User: The target is an archaeal SnoaL-like domain-containing protein, and the binder is a nanobody.

Target sequence: MTAEATIEAYYDALRAGDPLYPFFAASESIVKFGITDQLAGYDEIRASLREQTDTTEDWTVESRQLRVSEHESTAWFSDDVLMAWRSTEDGEHREHETRWNGTLRRDDDDWQFVGMHVSTADADTTSGSATTRESTATGGTGER

Starting nanobody: EVQLVESGGGLVQAGGSLRLSCVASGITSSDRGMAWYRQPPGNERDWVATIFRKSTDYADSVKGRFTVSRDNAKNTLYLQMNSLEPEDTATYYCWDYRNHIWGQGTLVTVSS

Here is the predicted structure of the unmutated complex.
Amino acid sequence: MTAEATIEAYYDALRAGDPLYPFFAASESIVKFGITDQLAGYDEIRASLREQTDTTEDWTVESRQLRVSEHESTAWFSDDVLMAWRSTEDGEHREHETRWNGTLRRDDDDWQFVGMHVSTADADTTSGSATTRESTATGGTGER
Amino acid sequence: EVQLVESGGGLVQAGGSLRLSCVASGITSSDRGMAWYRQPPGNERDWVATIFRKSTDYADSVKGRFTVSRDNAKNTLYLQMNSLEPEDTATYYCWDYRNHIWGQGTLVTVSS
Repeated sequence: MTAEATIEAYYDALRAGDPLYPFFAASESIVKFGITDQLAGYDEIRASLREQTDTTEDWTVESRQLRVSEHESTAWFSDDVLMAWRSTEDGEHREHETRWNGTLRRDDDDWQFVGMHVSTADADTTSGSATTRESTATGGTGER
Repeated sequence: EVQLVESGGGLVQAGGSLRLSCVASGITSSDRGMAWYRQPPGNERDWVATIFRKSTDYADSVKGRFTVSRDNAKNTLYLQMNSLEPEDTATYYCWDYRNHIWGQGTLVTVSS
């Protein structure tokens, strides 16, 4: 199994609203940066991704420039991804042009994420950055 | 080279129980993420339950009625299905998160 296939399966799970946390290494040393949050360690990643699944629906994920490099048991990737979803709490549609970067490790024959960073190129990242309303209640993602 | 084989499906009346099994070969780690999905007739596959390490999660529609578990010595994933409803009628598949491999499926029919 290739690292690219693992990344594509992650995108498919995101599109389907399926559990995402099993794609990550179960380690306290990993970090995931979302658009508005930082999740340190597997337990935080699992909790936040479960909240996201519970509060979002109708996902679109359009991978536009996936680049993957593999060397032995390590892989790294970058991508430009259009992400859109509907919040189940207020029914509002959200859409972001995002940039992804991340690292995977292969344990035997299985690839798992050991780091992931997602940022937005949208212009509204600084004007809303001080708000205290940026919580997991809105699906674990927001404008930053 | 990972292979998954589901079994235990069949015809059952509403309110009944079934236990599905998924025997995995080529898998040597007990910590792998695995899941059950189901495909109702004429519809797409829907997620049912996931087990990863000690954690389990369930779709809202089955929570409290279905239990996912595994026996590492037998390399087997189980789905205990209780209080079955006609809406649970589907082909049930097991899935391995790391290899992205499906089994052949086992049909469950719940009659009213």

What is the site like?

Reply: On the target, a patch of prolines and aromatics (P19, Y21, P22, F23, Y42) is accompanied by basic R46 and R50, acidic D18, D107 and D110, and the N-terminal helix. All structures and binding effects here are computed predictions, not laboratory measurements. Numbering is sequential along each chain, with no antibody scheme, and each variant is compared with the parent, the best design so far.

User: True or false: the Y97F variant binds less tightly than the parent.

Reply: False; predicted binding is roughly equal, so the parent stays. In CDR3, Y97 rests against target P22 and F23. Without the hydroxyl, the pose shifts: F97 meets target P19 and T53, and binder F52 reaches target A13.

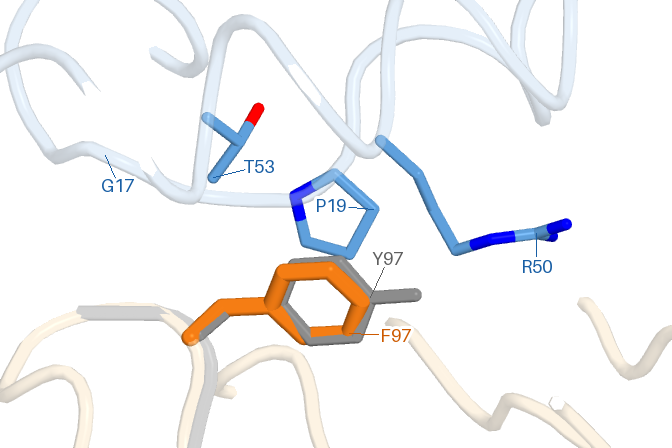
Y97F near target P19 and T53, with the old binder laid onto the new pose, the old side chain gray, the new orange and target residues blue. The close-ups each come from a single predicted structure, whose polar contacts are dashed; some don't hold up in repeat predictions, and the text doesn't count them.

User: Is D57L bad news for binding?

Reply: Yes, predicted binding suffers. D57 in CDR2 touches target Y21 and forms salt bridges with R46 and R50. The leucine variant has no reliable pose, probably because that charge pairing is gone.

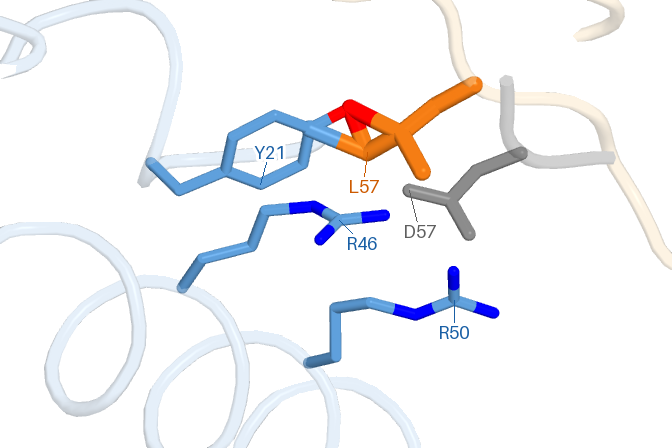
D57L beside target Y21, R46 and R50.

User: Up, down, or flat: binding after Y97K?

Reply: Down, in the prediction, with no dependable placement. A flexible, charged lysine is probably a poor replacement for a ring against nonpolar target P22 and F23.

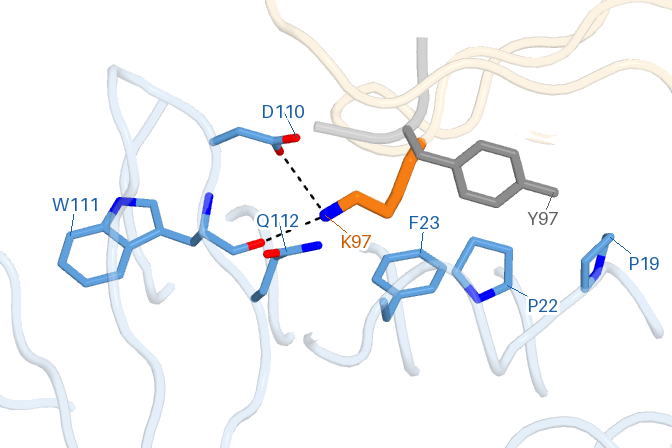
Y97K near target P19, P22 and F23.

User: Can the R32L variant out-bind the parent?

Reply: No, it is predicted to fall short. R32 in CDR1 only grazes target D110, yet leucine leaves the pose uncertain. Attraction between the opposite charges may matter even with little contact.

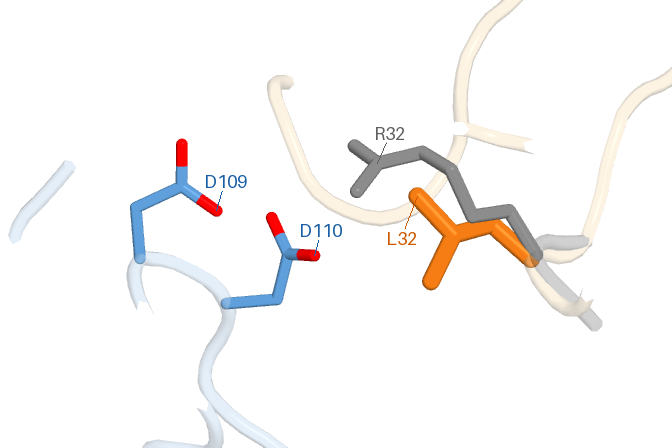
R32L laid onto the parent's pose, near target D109 and D110.

User: True or false: combining F52I, T56S and Y97M weakens binding.

Reply: True, modelled binding is weaker, and the pose is unresolved. In the parent's CDR2, F52 lies against target Y21, P22 and Y42, while T56 skims R46. Losing the rings at binder 52 and 97 plausibly hurts, but no substitution is isolated.

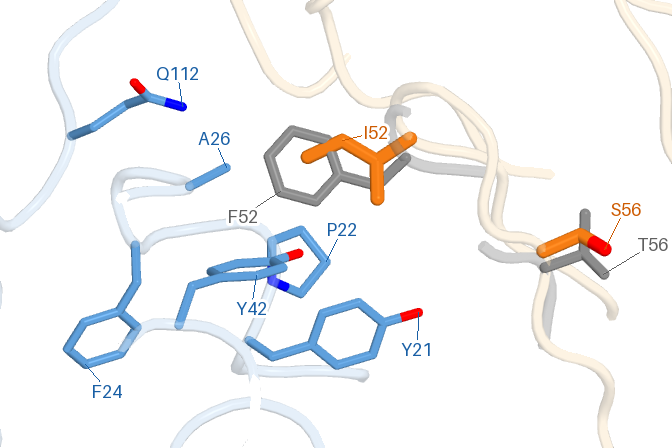
F52I and T56S with target Y21, P22 and Y42.

User: Are S55G, R98Y and H100F together bad news?

Reply: Yes, computed binding drops. In the parent, CDR2's S55 hydrogen-bonds to target R46, while CDR3's R98 touches target D110 and its H100 meets target M1, T6 and A9. The variant cannot be placed reliably, so the cause is unclear.

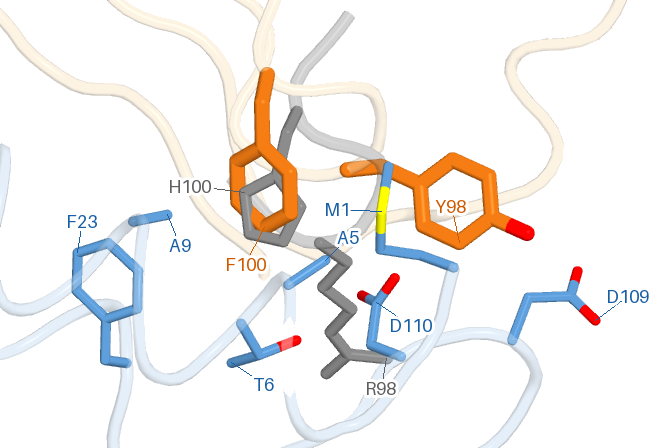
H100F and R98Y near target M1, T6, A9 and D110.

User: Up, down, or flat after D57K?

Reply: Far down, by prediction, with no trustworthy pose. Lysine replaces the acid paired with target R46 and R50, probably turning attraction into repulsion.

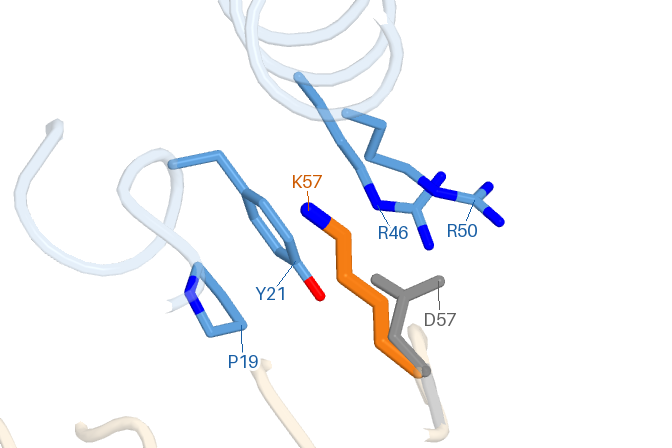
D57K laid onto the parent's pose, beside target R46 and R50.

User: Can a variant with T50V, D57Q and W95L out-bind the parent?

Reply: No, it is expected to bind less well, and its placement is uncertain. Binder T50 in CDR2 brushes target P19, Y21 and P22, while W95 in CDR3 has no consistent contact. Losing the charge at 57 fits the earlier results, although the other substitutions could contribute.

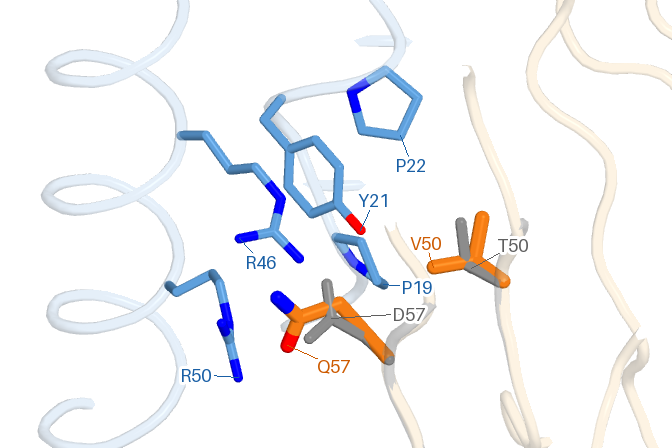
D57Q and T50V laid onto the parent's pose, near target P19, Y21, R46 and R50.

User: True or false: Y97L binds less tightly than the parent.

Reply: True, as modelled, and no clear pose emerges. Leucine is nonpolar, so hydrophobicity alone seems insufficient against target P22 and F23. A flat ring may fit better.

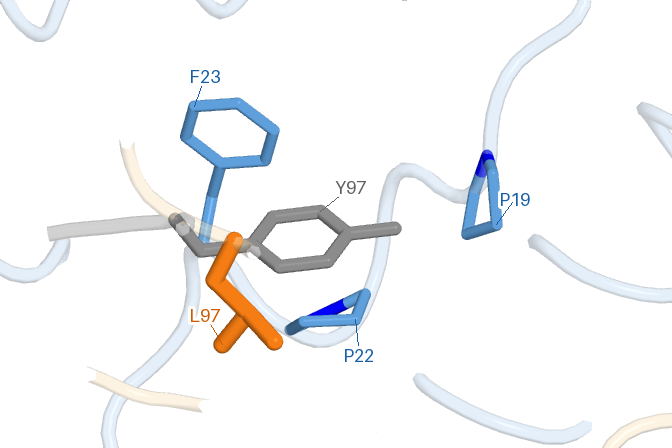
Y97L beside target P19, P22 and F23.

User: Is combining R32F, D57A and Y97M bad news?

Reply: Yes, predicted binding suffers badly, with no settled pose. The binder loses its positive charge near target D110, its acid facing R46 and R50, and its ring against P22 and F23. Their effects cannot be separated.

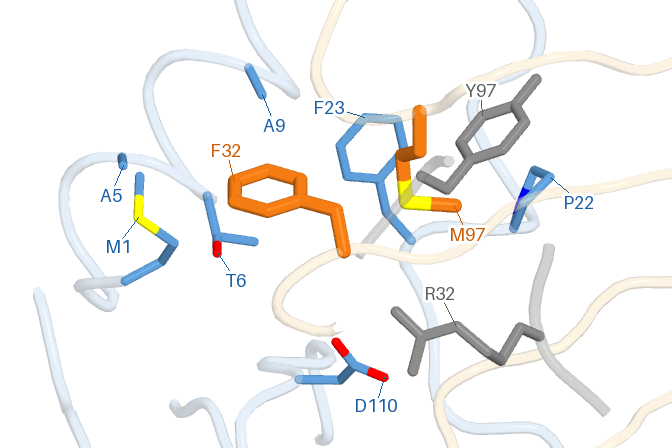
Y97M and R32F with target P22, F23 and D110.

User: Up, down, or flat with F52M, D57L and N99F?

Reply: Down, in the prediction, and the pose is doubtful. D57L already hurts alone. Removing binder F52's ring or enlarging CDR3's N99, which hardly reaches target M1, has no separable effect.

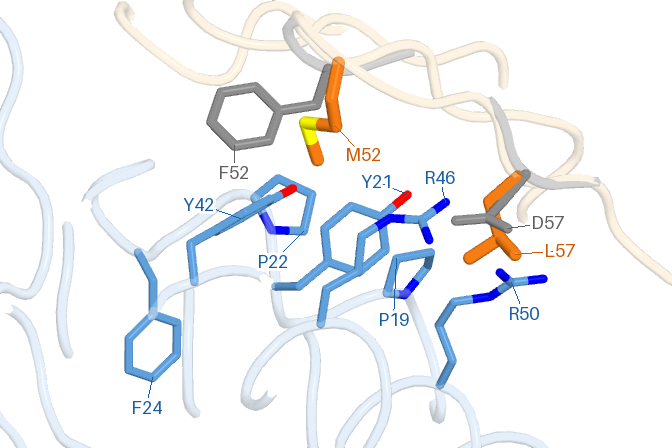
F52M and D57L laid onto the parent's pose, near target Y21, Y42, R46 and R50.

User: Can S55D out-bind the parent?

Reply: Yes, by a large predicted margin, and it becomes the parent. Serine hydrogen-bonds to target R46, whereas aspartate forms a salt bridge with it and a hydrogen bond to target Y42. That pairing probably secures CDR2 in this design, although binder D57 loses its packing against target Y21.

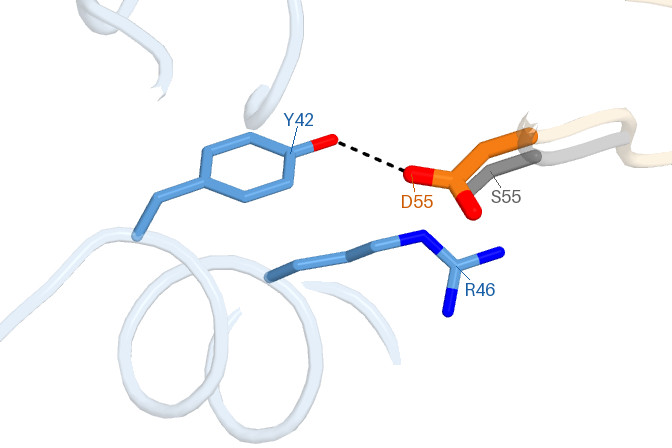
S55D beside target Y42 and R46.

User: True or false: Y97F weakens binding in this new parent.

Reply: True, predicted binding is far weaker. F97 keeps target P22 and F23 and adds P19. Binder D57 gains a salt bridge to target R46, while binder H100 loses touch with target A5. These contacts don't explain so large a drop, but the same substitution evidently behaves differently in different parents.

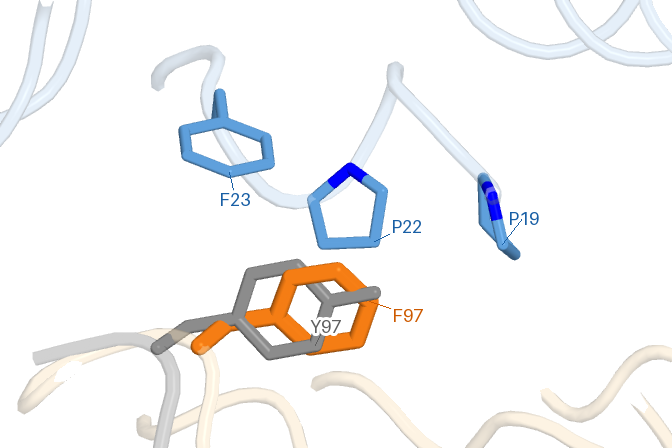
Y97F with target P19, P22 and F23.

User: Is F52Y bad news for binding?

Reply: No, good news: modelled binding rises greatly, and Y52 is carried forward. The ring still lies against target Y21, P22 and Y42, and the residue now hydrogen-bonds to target Q112 and the backbone of F24 and A26. The hydroxyl probably adds polar anchoring without sacrificing packing. Elsewhere, binder T28 meets target D108, binder Y97 hydrogen-bonds to target P19's backbone, and binder R98 forms a salt bridge with target D107.

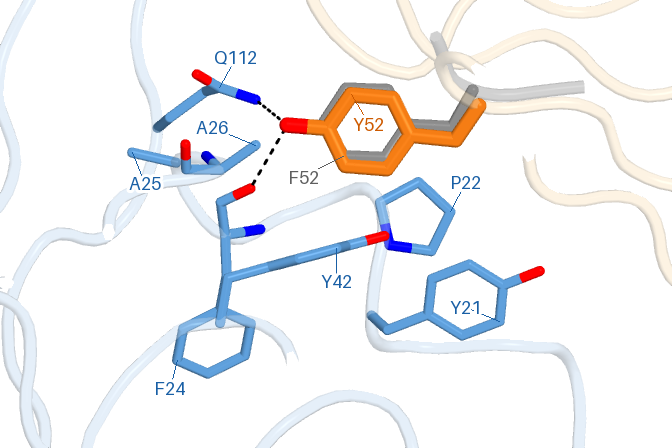
F52Y among target Y21, P22, F24, A26, Y42 and Q112.

User: Up, down, or flat after S29I, N99T and H100L?

Reply: Up, by prediction, so all three join the parent. In CDR1, I29 gives up serine's packing and backbone hydrogen bond with target D109. T99, like asparagine, only grazes target M1 and D110. L100 loses histidine's hydrogen bond to target T6 but keeps M1, A5 and A9. Binder T28's contact and Y97's hydrogen bond also disappear. Leucine may suit that nonpolar surface, but the contacts don't explain the gain, and no single substitution earns the credit.

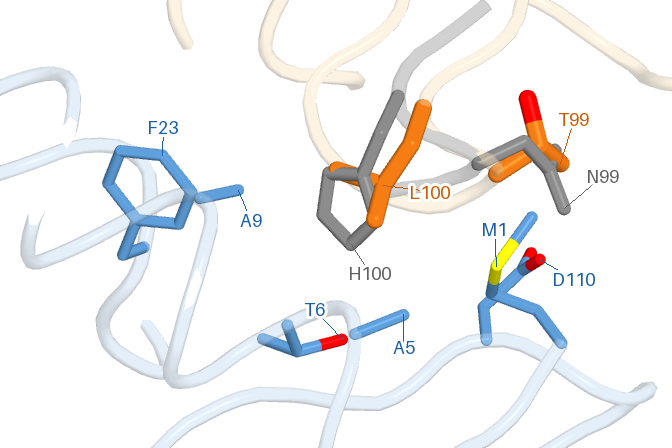
H100L and N99T near target M1, A5, T6, A9 and D110.

User: Can R98L out-bind the parent?

Reply: No, it ties in the prediction, so R98 stays. Leucine loses the salt bridge to target D107 and the hydrogen bond to D110's backbone, but still rests against D110 and Q112. Packing may matter more than charge here.

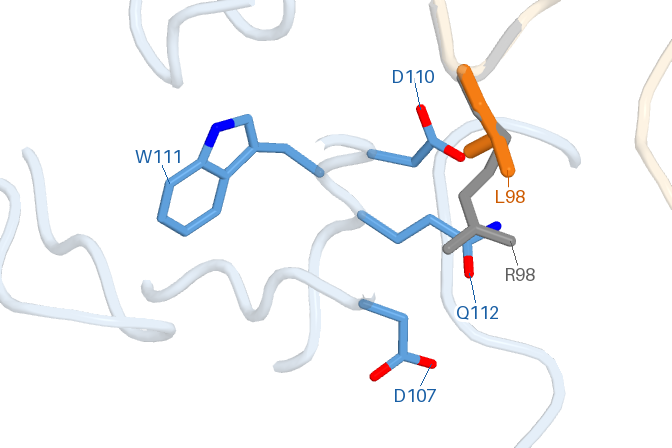
R98L beside target D107, D110 and Q112.

User: True or false: D55S binds less tightly than the parent.

Reply: False; computed binding is roughly equal, and D55 stays. Serine gives up the bonds to target Y42 and R46 and touches Y21, while binder T50 settles against target P19. Substitutions adopted since S55D may make the acid dispensable.

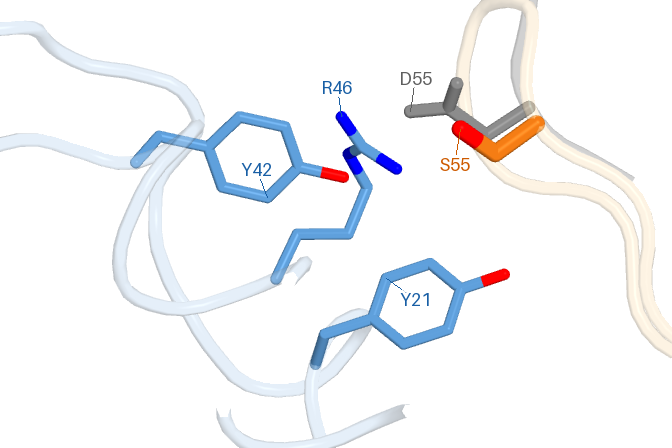
D55S near target Y21, Y42 and R46.

User: Which design is best overall?

Reply: The one carrying S29I, F52Y, S55D, N99T and H100L. It is predicted to bind far better than the start, with a confidently modelled interface.

Final nanobody: EVQLVESGGGLVQAGGSLRLSCVASGITISDRGMAWYRQPPGNERDWVATIYRKDTDYADSVKGRFTVSRDNAKNTLYLQMNSLEPEDTATYYCWDYRTLIWGQGTLVTVSS

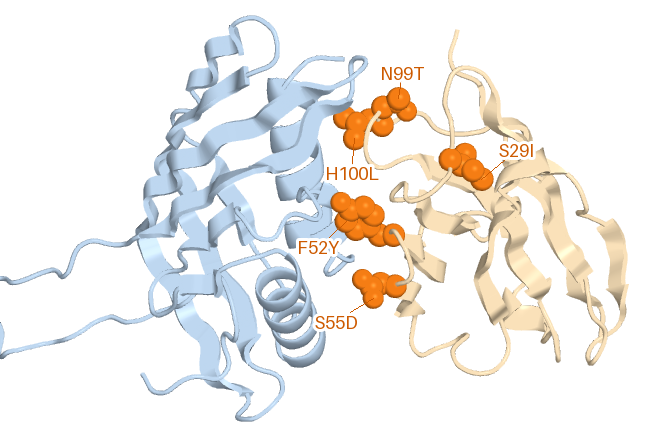
The final complex, with the target pale blue, the binder pale orange and side chains that differ from the start as orange spheres.

User: What does this target want from a binder?

Reply: The predictions favor tyrosine at binder 52, combining ring packing with hydrogen bonds, and at 97, against target P22 and F23. They favor aspartate at binder 57, facing the target's arginines. Another aspartate at 55 helps greatly in the starting design but is optional in the final one.

Leucine at binder 100 fits the target's N-terminal helix, though its support comes from a combined variant, and 98 accepts arginine or leucine. Binder R32 ends up paired with target D110, while framework Y37 and W47, never varied, cover target D18 and P19.

The predictions argue against neutral or positive residues at binder 57, nonaromatic residues at 97, and hydrophobic replacements for R32. Even phenylalanine at 97 is risky, being tolerated in one parent and very costly in another.